Editing a nanobody against a Flavobacterium oreochromis alpha/beta hydrolase

The target was an alpha/beta hydrolase from Flavobacterium oreochromis, possibly a single domain of it: MSSSLPKDYKFNFEIPLEEKFIPSFDGAVQHGLLFKVSKPKGIIFYLHGNAGNVLTWGGISKFYCSLGYDLFILDYRSFGKSDGVIQGEEQMLKDIEIVYNSVSKSYEKKI

The starting nanobody, numbered sequentially along its chain, was: EVQLVESGGGVVQPGGSLRLSCVASRIIVRYNSMAWYRQTPGNQRDWLATINRYDIRVYADSVKGRFTVSRDNAKNTVYLQMNSLRPEDTALYYCRDINLGYWGQGTLVTVSS

All structures and binding changes were predicted computationally, and none was confirmed by measurement.

The first round combined Y54E in CDR2 with I98L in CDR3. The short version: predicted binding was much worse. The binder's Y54 had hydrogen-bonded to the backbone of target L5 and rested against target K7 and K81, while I98 lay against target A28. The variant could not be placed reliably. Glutamate might seem a good partner for lysines, but it lacks the ring that can lie along their carbon chains. The starting sequence remained the working design.

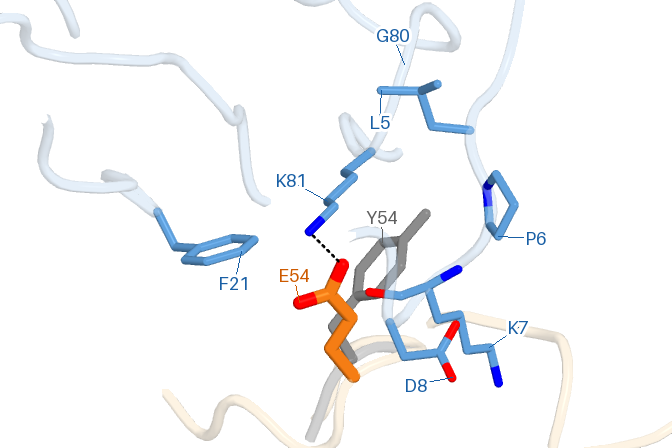
Y54E near target L5, K7 and K81, with the old side chain gray, the new one orange and target residues blue. Here and below, any dashes link polar atoms that lie close in one sampled model; the discussion ignores those that don't recur across predictions.

For R53Q, D55Q and N99R in round two, predicted binding was lower. The binder's R53 and D55 had formed salt bridges with target D83 and K7, respectively, and the neutral glutamines only grazed those residues. R99 lost the hydrogen bond that N99 had made to D83, and binder N52 came off target V29. Giving up charge pairs without replacement probably contributed.

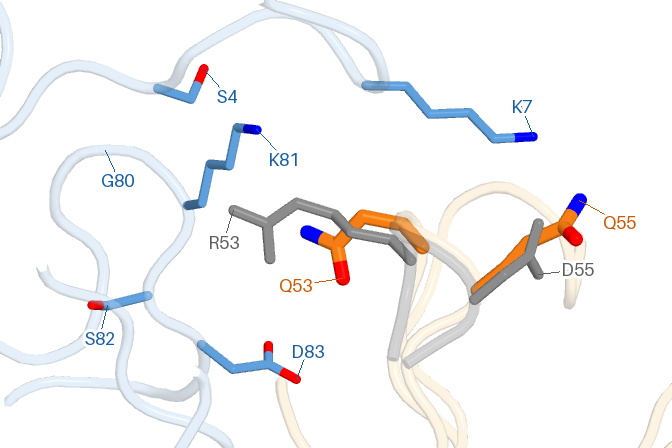
R53Q and D55Q near target K7, G80 and D83.

Round three's variant, R53E with Y54W, was predicted to lower affinity sharply. No dependable binding geometry emerged. Glutamate put a negative charge where arginine had paired with target D83 and hydrogen-bonded to the backbone of target G80. Tryptophan kept position 54 aromatic, but was bulkier and lacked tyrosine's hydroxyl.

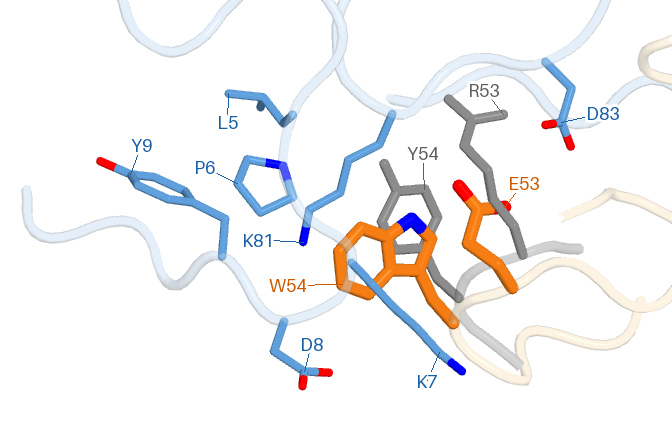
Y54W and R53E, laid onto the earlier design's pose, near target K7, K81 and D83.

The call for Y54F and I98G in round four was that predicted binding was far down. The model left the binder's position uncertain. Phenylalanine removed only the hydroxyl, the likely link to the backbone of target L5, while glycine removed the whole side chain that had met target A28. Even this small edit at 54 could not be judged apart from its companion.

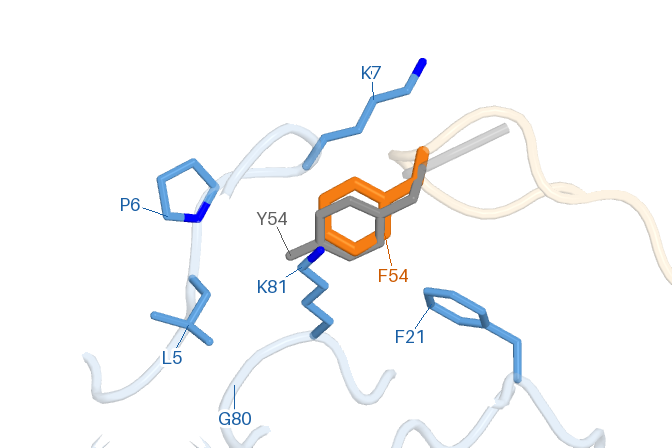
Y54F near target L5, K7 and K81.

In round five, the binder with R53Y and D55S was predicted to underperform the working design. As in round two, the charged partners of target D83 and K7 were both removed. The new contacts could not be read with confidence, but losing those salt bridges together was a plausible cause.

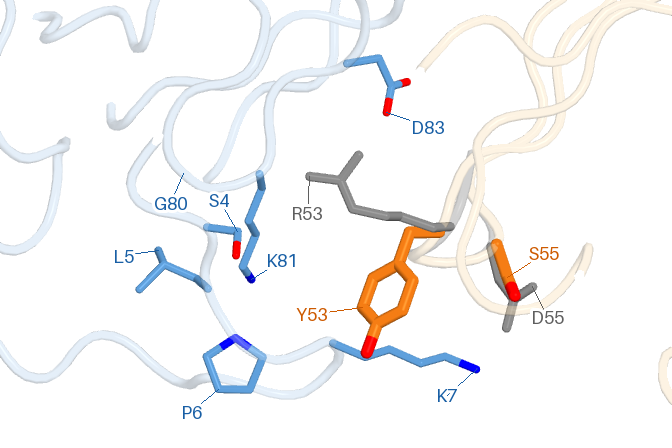
R53Y and D55S near target K7, G80 and D83.

Round six's R30K, N52Y and Y54L appeared to compromise predicted binding severely. Lysine at 30, in CDR1, preserved an unfavorable positive charge where arginine had sat close to target K7. Tyrosine added bulk where N52 had touched target V29, and leucine at 54 had neither ring nor hydroxyl. The complex was too uncertain to show which mattered.

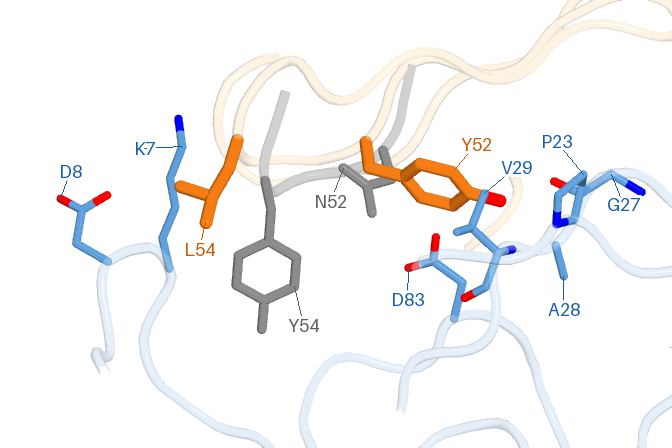
N52Y and Y54L, laid onto the earlier design's pose, near target K7, V29 and D83.

The short version for R30Q and Y54D in round seven: predicted binding was far weaker. Glutamine should have relieved the repulsion between binder R30 and target K7, yet no convincing complex formed in the model. Any benefit may have been outweighed by putting a short aspartate where tyrosine had reached target L5, K7 and K81.

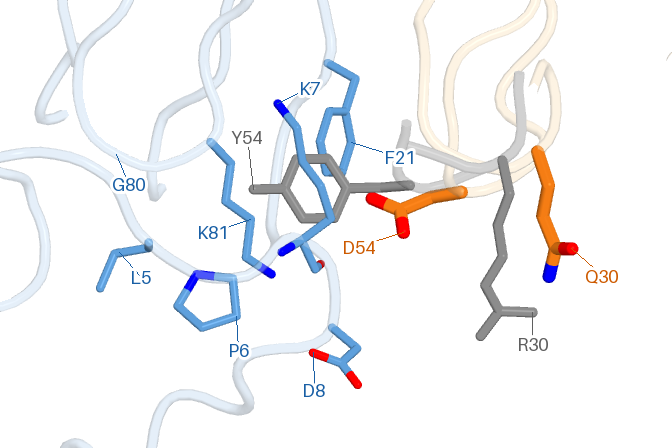
Y54D and R30Q near target L5, K7 and K81.

For round eight's N52R, Y54L and I56F, modelled binding was lower. These CDR2 edits enlarged the side chains facing target V29 and F21 and again removed the tyrosine. Phenylalanine could in principle have stacked with F21, but the placement was too doubtful to show it.

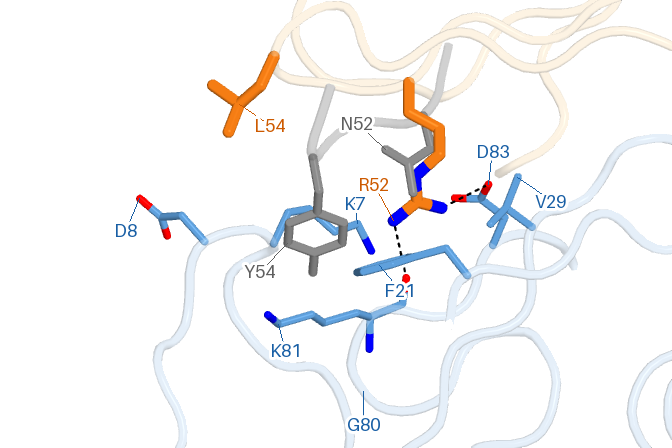
N52R and Y54L near target K7, F21, V29 and K81.

The ninth variant, T50W with R53W, was predicted to be strongly affinity-lowering. The binder's T50 had hydrogen-bonded to the backbone of target G27 and touched target V29. Such a close approach to a strand probably left little room for tryptophan, and position 53 lost its charge pairing too. The model settled on no clear arrangement.

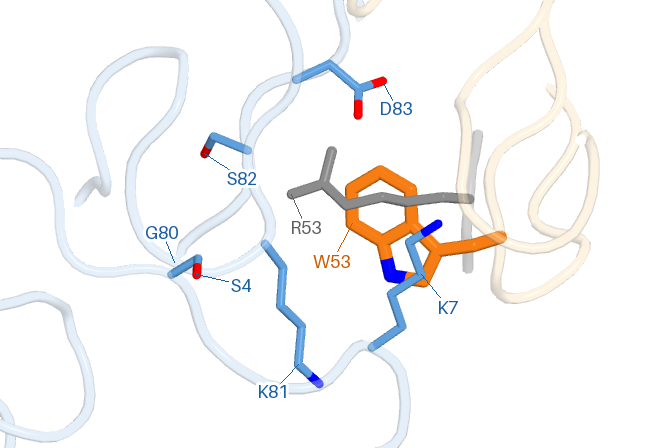
R53W near target G80, K81 and D83.

In round ten, the call for S33G and Y54H was that computed binding was steeply down. Glycine removed the CDR1 hydroxyl that had bonded to target D83, and histidine offered the target's lysines a smaller, more polar ring. The binder had no reliable position, and the starting sequence was still the working design.

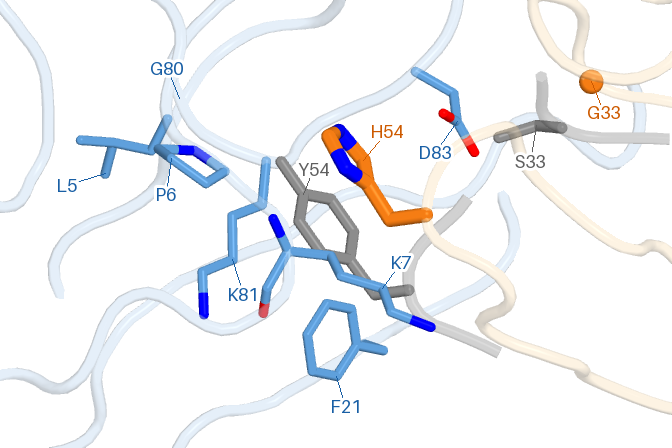
Y54H and S33G near target L5, K7, K81 and D83.

In round eleven, the binder with T50S, R53Y and V58P was predicted to outbind the working design, and replaced it. The binder shifted on the target. Y53 gave up arginine's bonds to target G80 and D83 and leaned against target K7. P58 kept valine's contact with target P23 and added G27, while S50 only skimmed target D26 and G27.

Unedited binder residues changed partners too. Y54 now hydrogen-bonded to the backbone of target K7, I56 reached target V29, and N99 bonded to the backbone of target G84. Meanwhile, N52 left V29, and the framework residues Y37 and W47 lost their contacts with target D26 and P23, respectively. R53Y had also appeared in round five, so its value may have depended on keeping D55 or on the accompanying edits.

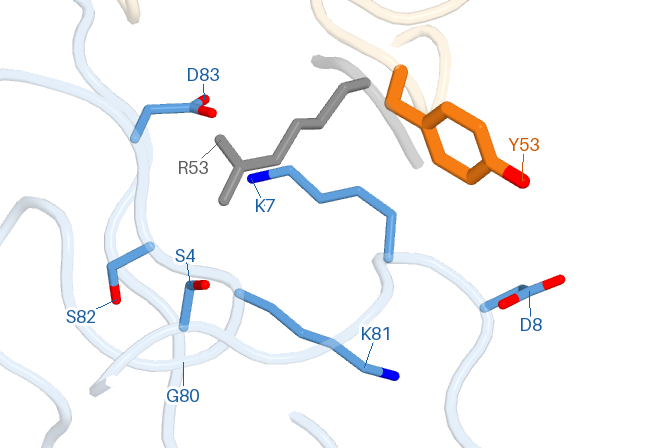
R53Y near target K7, G80 and D83.

In round twelve, S33Y, Y54E and N99R appeared to weaken predicted binding greatly. The small S33 had fitted against target D83, where tyrosine may have been too large. The other edits replaced the ring lying against target K7 and F21 and the asparagine bonded to target G84. No trustworthy geometry was found.

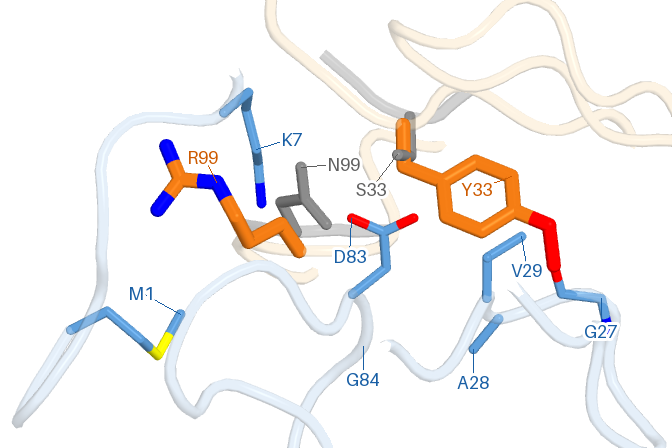
S33Y and N99R near target K7, D83 and G84.

The short version for round thirteen's Y54D and N99D: modelled binding was much poorer. The variant could not be located securely on the target. Aspartate at 54 gave up the aromatic surface facing target K7 and F21. At 99 it kept roughly asparagine's shape beside target G84, but brought a negative charge near target D83.

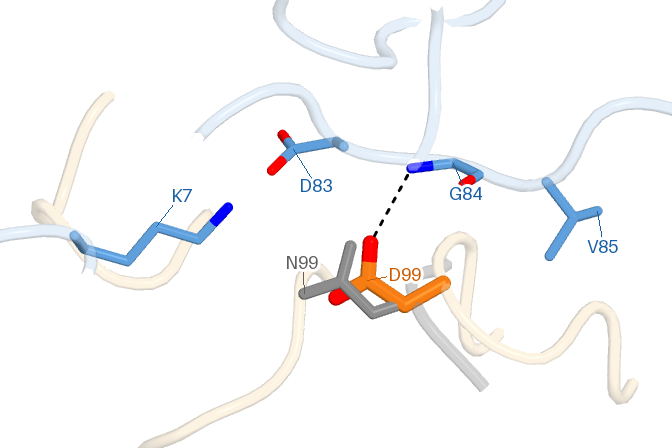
N99D near target D83, G84 and V85.

For I98L and N99F in round fourteen, expected binding was far lower. The binder's I98 had only brushed the target around A28 and V85, whereas N99 had bonded to the backbone of G84. A phenylalanine side chain cannot make that bond, which suggested a cause, although the modelled complex was too unsure to confirm it.

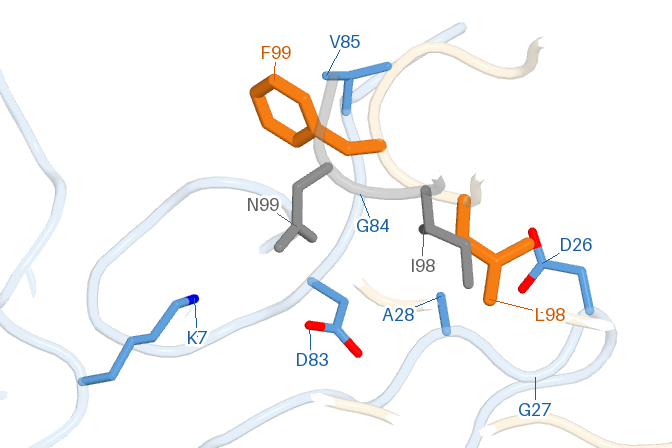
I98L and N99F near target A28, D83 and G84.

Round fifteen's variant, Y53L with Y54Q and P58T, was predicted to reduce affinity greatly. It removed both aromatic rings from around target K7, along with the proline that had met target P23 and G27. Much of CDR2's close fit probably went with them, and no clear binding mode remained.

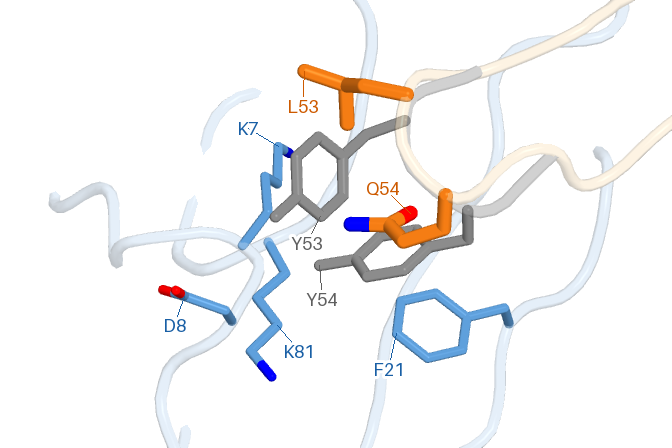
Y54Q and Y53L near target K7, F21 and K81.

The call for R96H and N99D in round sixteen was that predicted binding was up, and both CDR3 edits joined the working design. R96 had only grazed target Q87, and H96 made no lasting contact. D99 kept the bond to the backbone of target G84 despite sitting near the like-charged D83, and binder S50 settled against target G27. These contacts did not readily explain the gain. Still, N99D was tolerated here, which pointed toward Y54D as the larger problem in round thirteen.

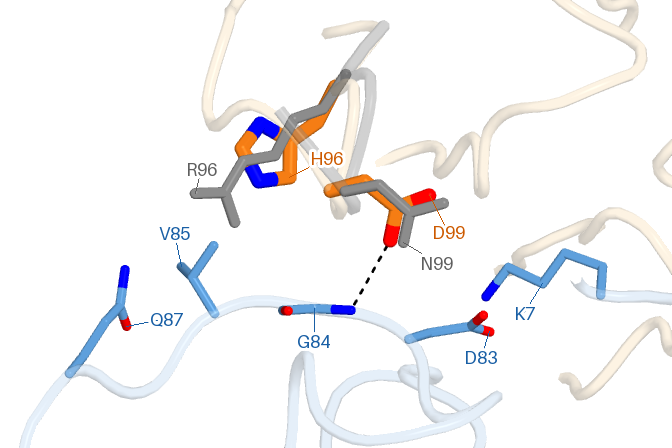
N99D and R96H near target D83, G84 and Q87.

In round seventeen, the binder with S33A and I98Y was predicted to bind better than the working design, and both edits were kept. Isoleucine had rested against target A28. Tyrosine extended across target D26, G27 and A28 and hydrogen-bonded to the backbone of D26. A33 lost serine's bond to target D83 but stayed in contact, and binder N52 now nestled against D83 too. Tyrosine's longer reach was the more visible explanation, though it was not tested alone.

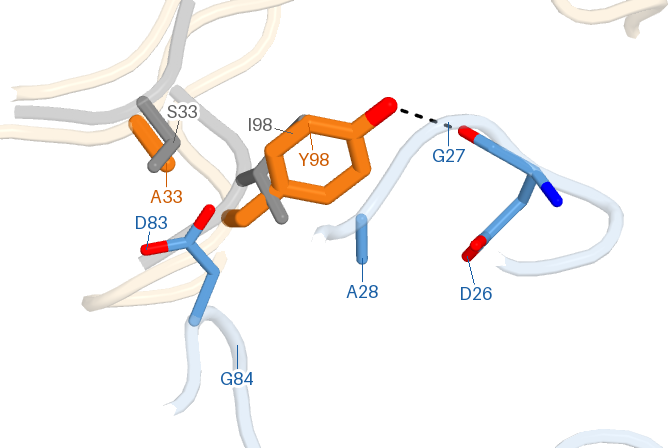
I98Y and S33A near target D26, G27, A28 and D83.

In round eighteen, S50F and N52S appeared to damage predicted binding badly. Phenylalanine put a large ring where serine had fitted against target G27, echoing the possible crowding in round nine. Serine at 52 may have been too short to keep asparagine's hydrogen bond to target D83. The binder's placement became unreliable.

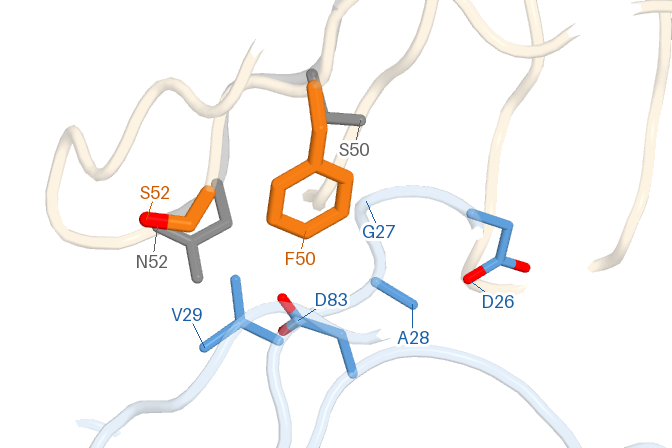
S50F and N52S, laid onto the earlier design's pose, near target G27, V29 and D83.

The short version for N52H and Y53D in round nineteen: predicted binding was much weaker. Histidine changed the shape of the group bonded to target D83. Aspartate gave up the ring against target K7 and, although opposite in charge to that lysine, may have been repelled by D83. The model gave no firm arrangement, and the working design stood.

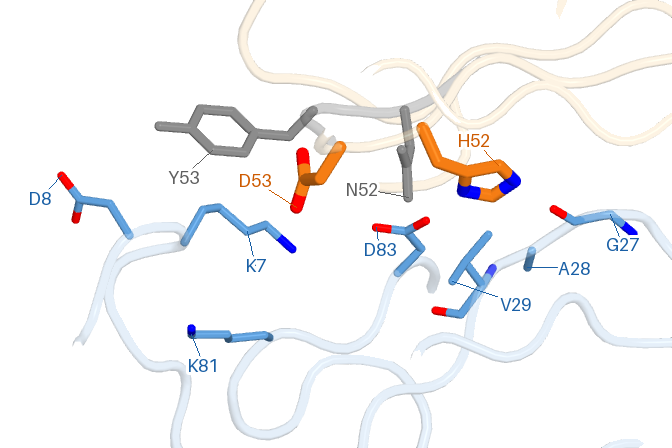
N52H and Y53D, laid onto the earlier design's pose, near target K7, K81 and D83.

The best design was therefore the one from round seventeen, carrying S33A, T50S, R53Y, V58P, R96H, I98Y and N99D. It was predicted to bind far better than the start, with a confidently modelled interface.

Its sequence was: EVQLVESGGGVVQPGGSLRLSCVASRIIVRYNAMAWYRQTPGNQRDWLASINYYDIRPYADSVKGRFTVSRDNAKNTVYLQMNSLRPEDTALYYCHDYDLGYWGQGTLVTVSS

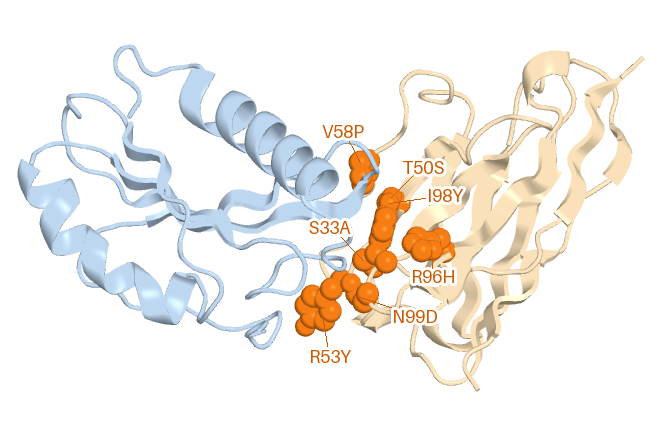
The whole final complex, with the target pale blue, the binder pale orange and side chains that differ from the start shown as orange spheres.

The predictions favored a binder that covered the target's lysines and exposed backbone with aromatic side chains. Binder Y53 and Y54 flanked target K7, with Y54 also bonding to its backbone and reaching F21 and K81. Binder Y98 and framework W47 covered target D26 and G27, both bonding to the D26 backbone. Compact nonpolar residues suited the neighboring strands, with binder I56 against target F21 and V29 and binder P58 against target P23 and G27. Around target D83 and G84, the favored arrangement was a small residue at binder position 33, asparagine at 52, and a short hydrogen-bonding side chain, aspartate or asparagine, at 99.

The predictions disfavored variants that replaced Y54 or N52, put bulky residues at 33, 50 or 99, placed an acid at 53, or removed the starting charges at 53 and 55 together. Because every round changed several residues, these were patterns across combinations, and no single edit's effect was isolated. Overall, the modelled target favored close fit and backbone hydrogen bonds over simply adding opposite charges.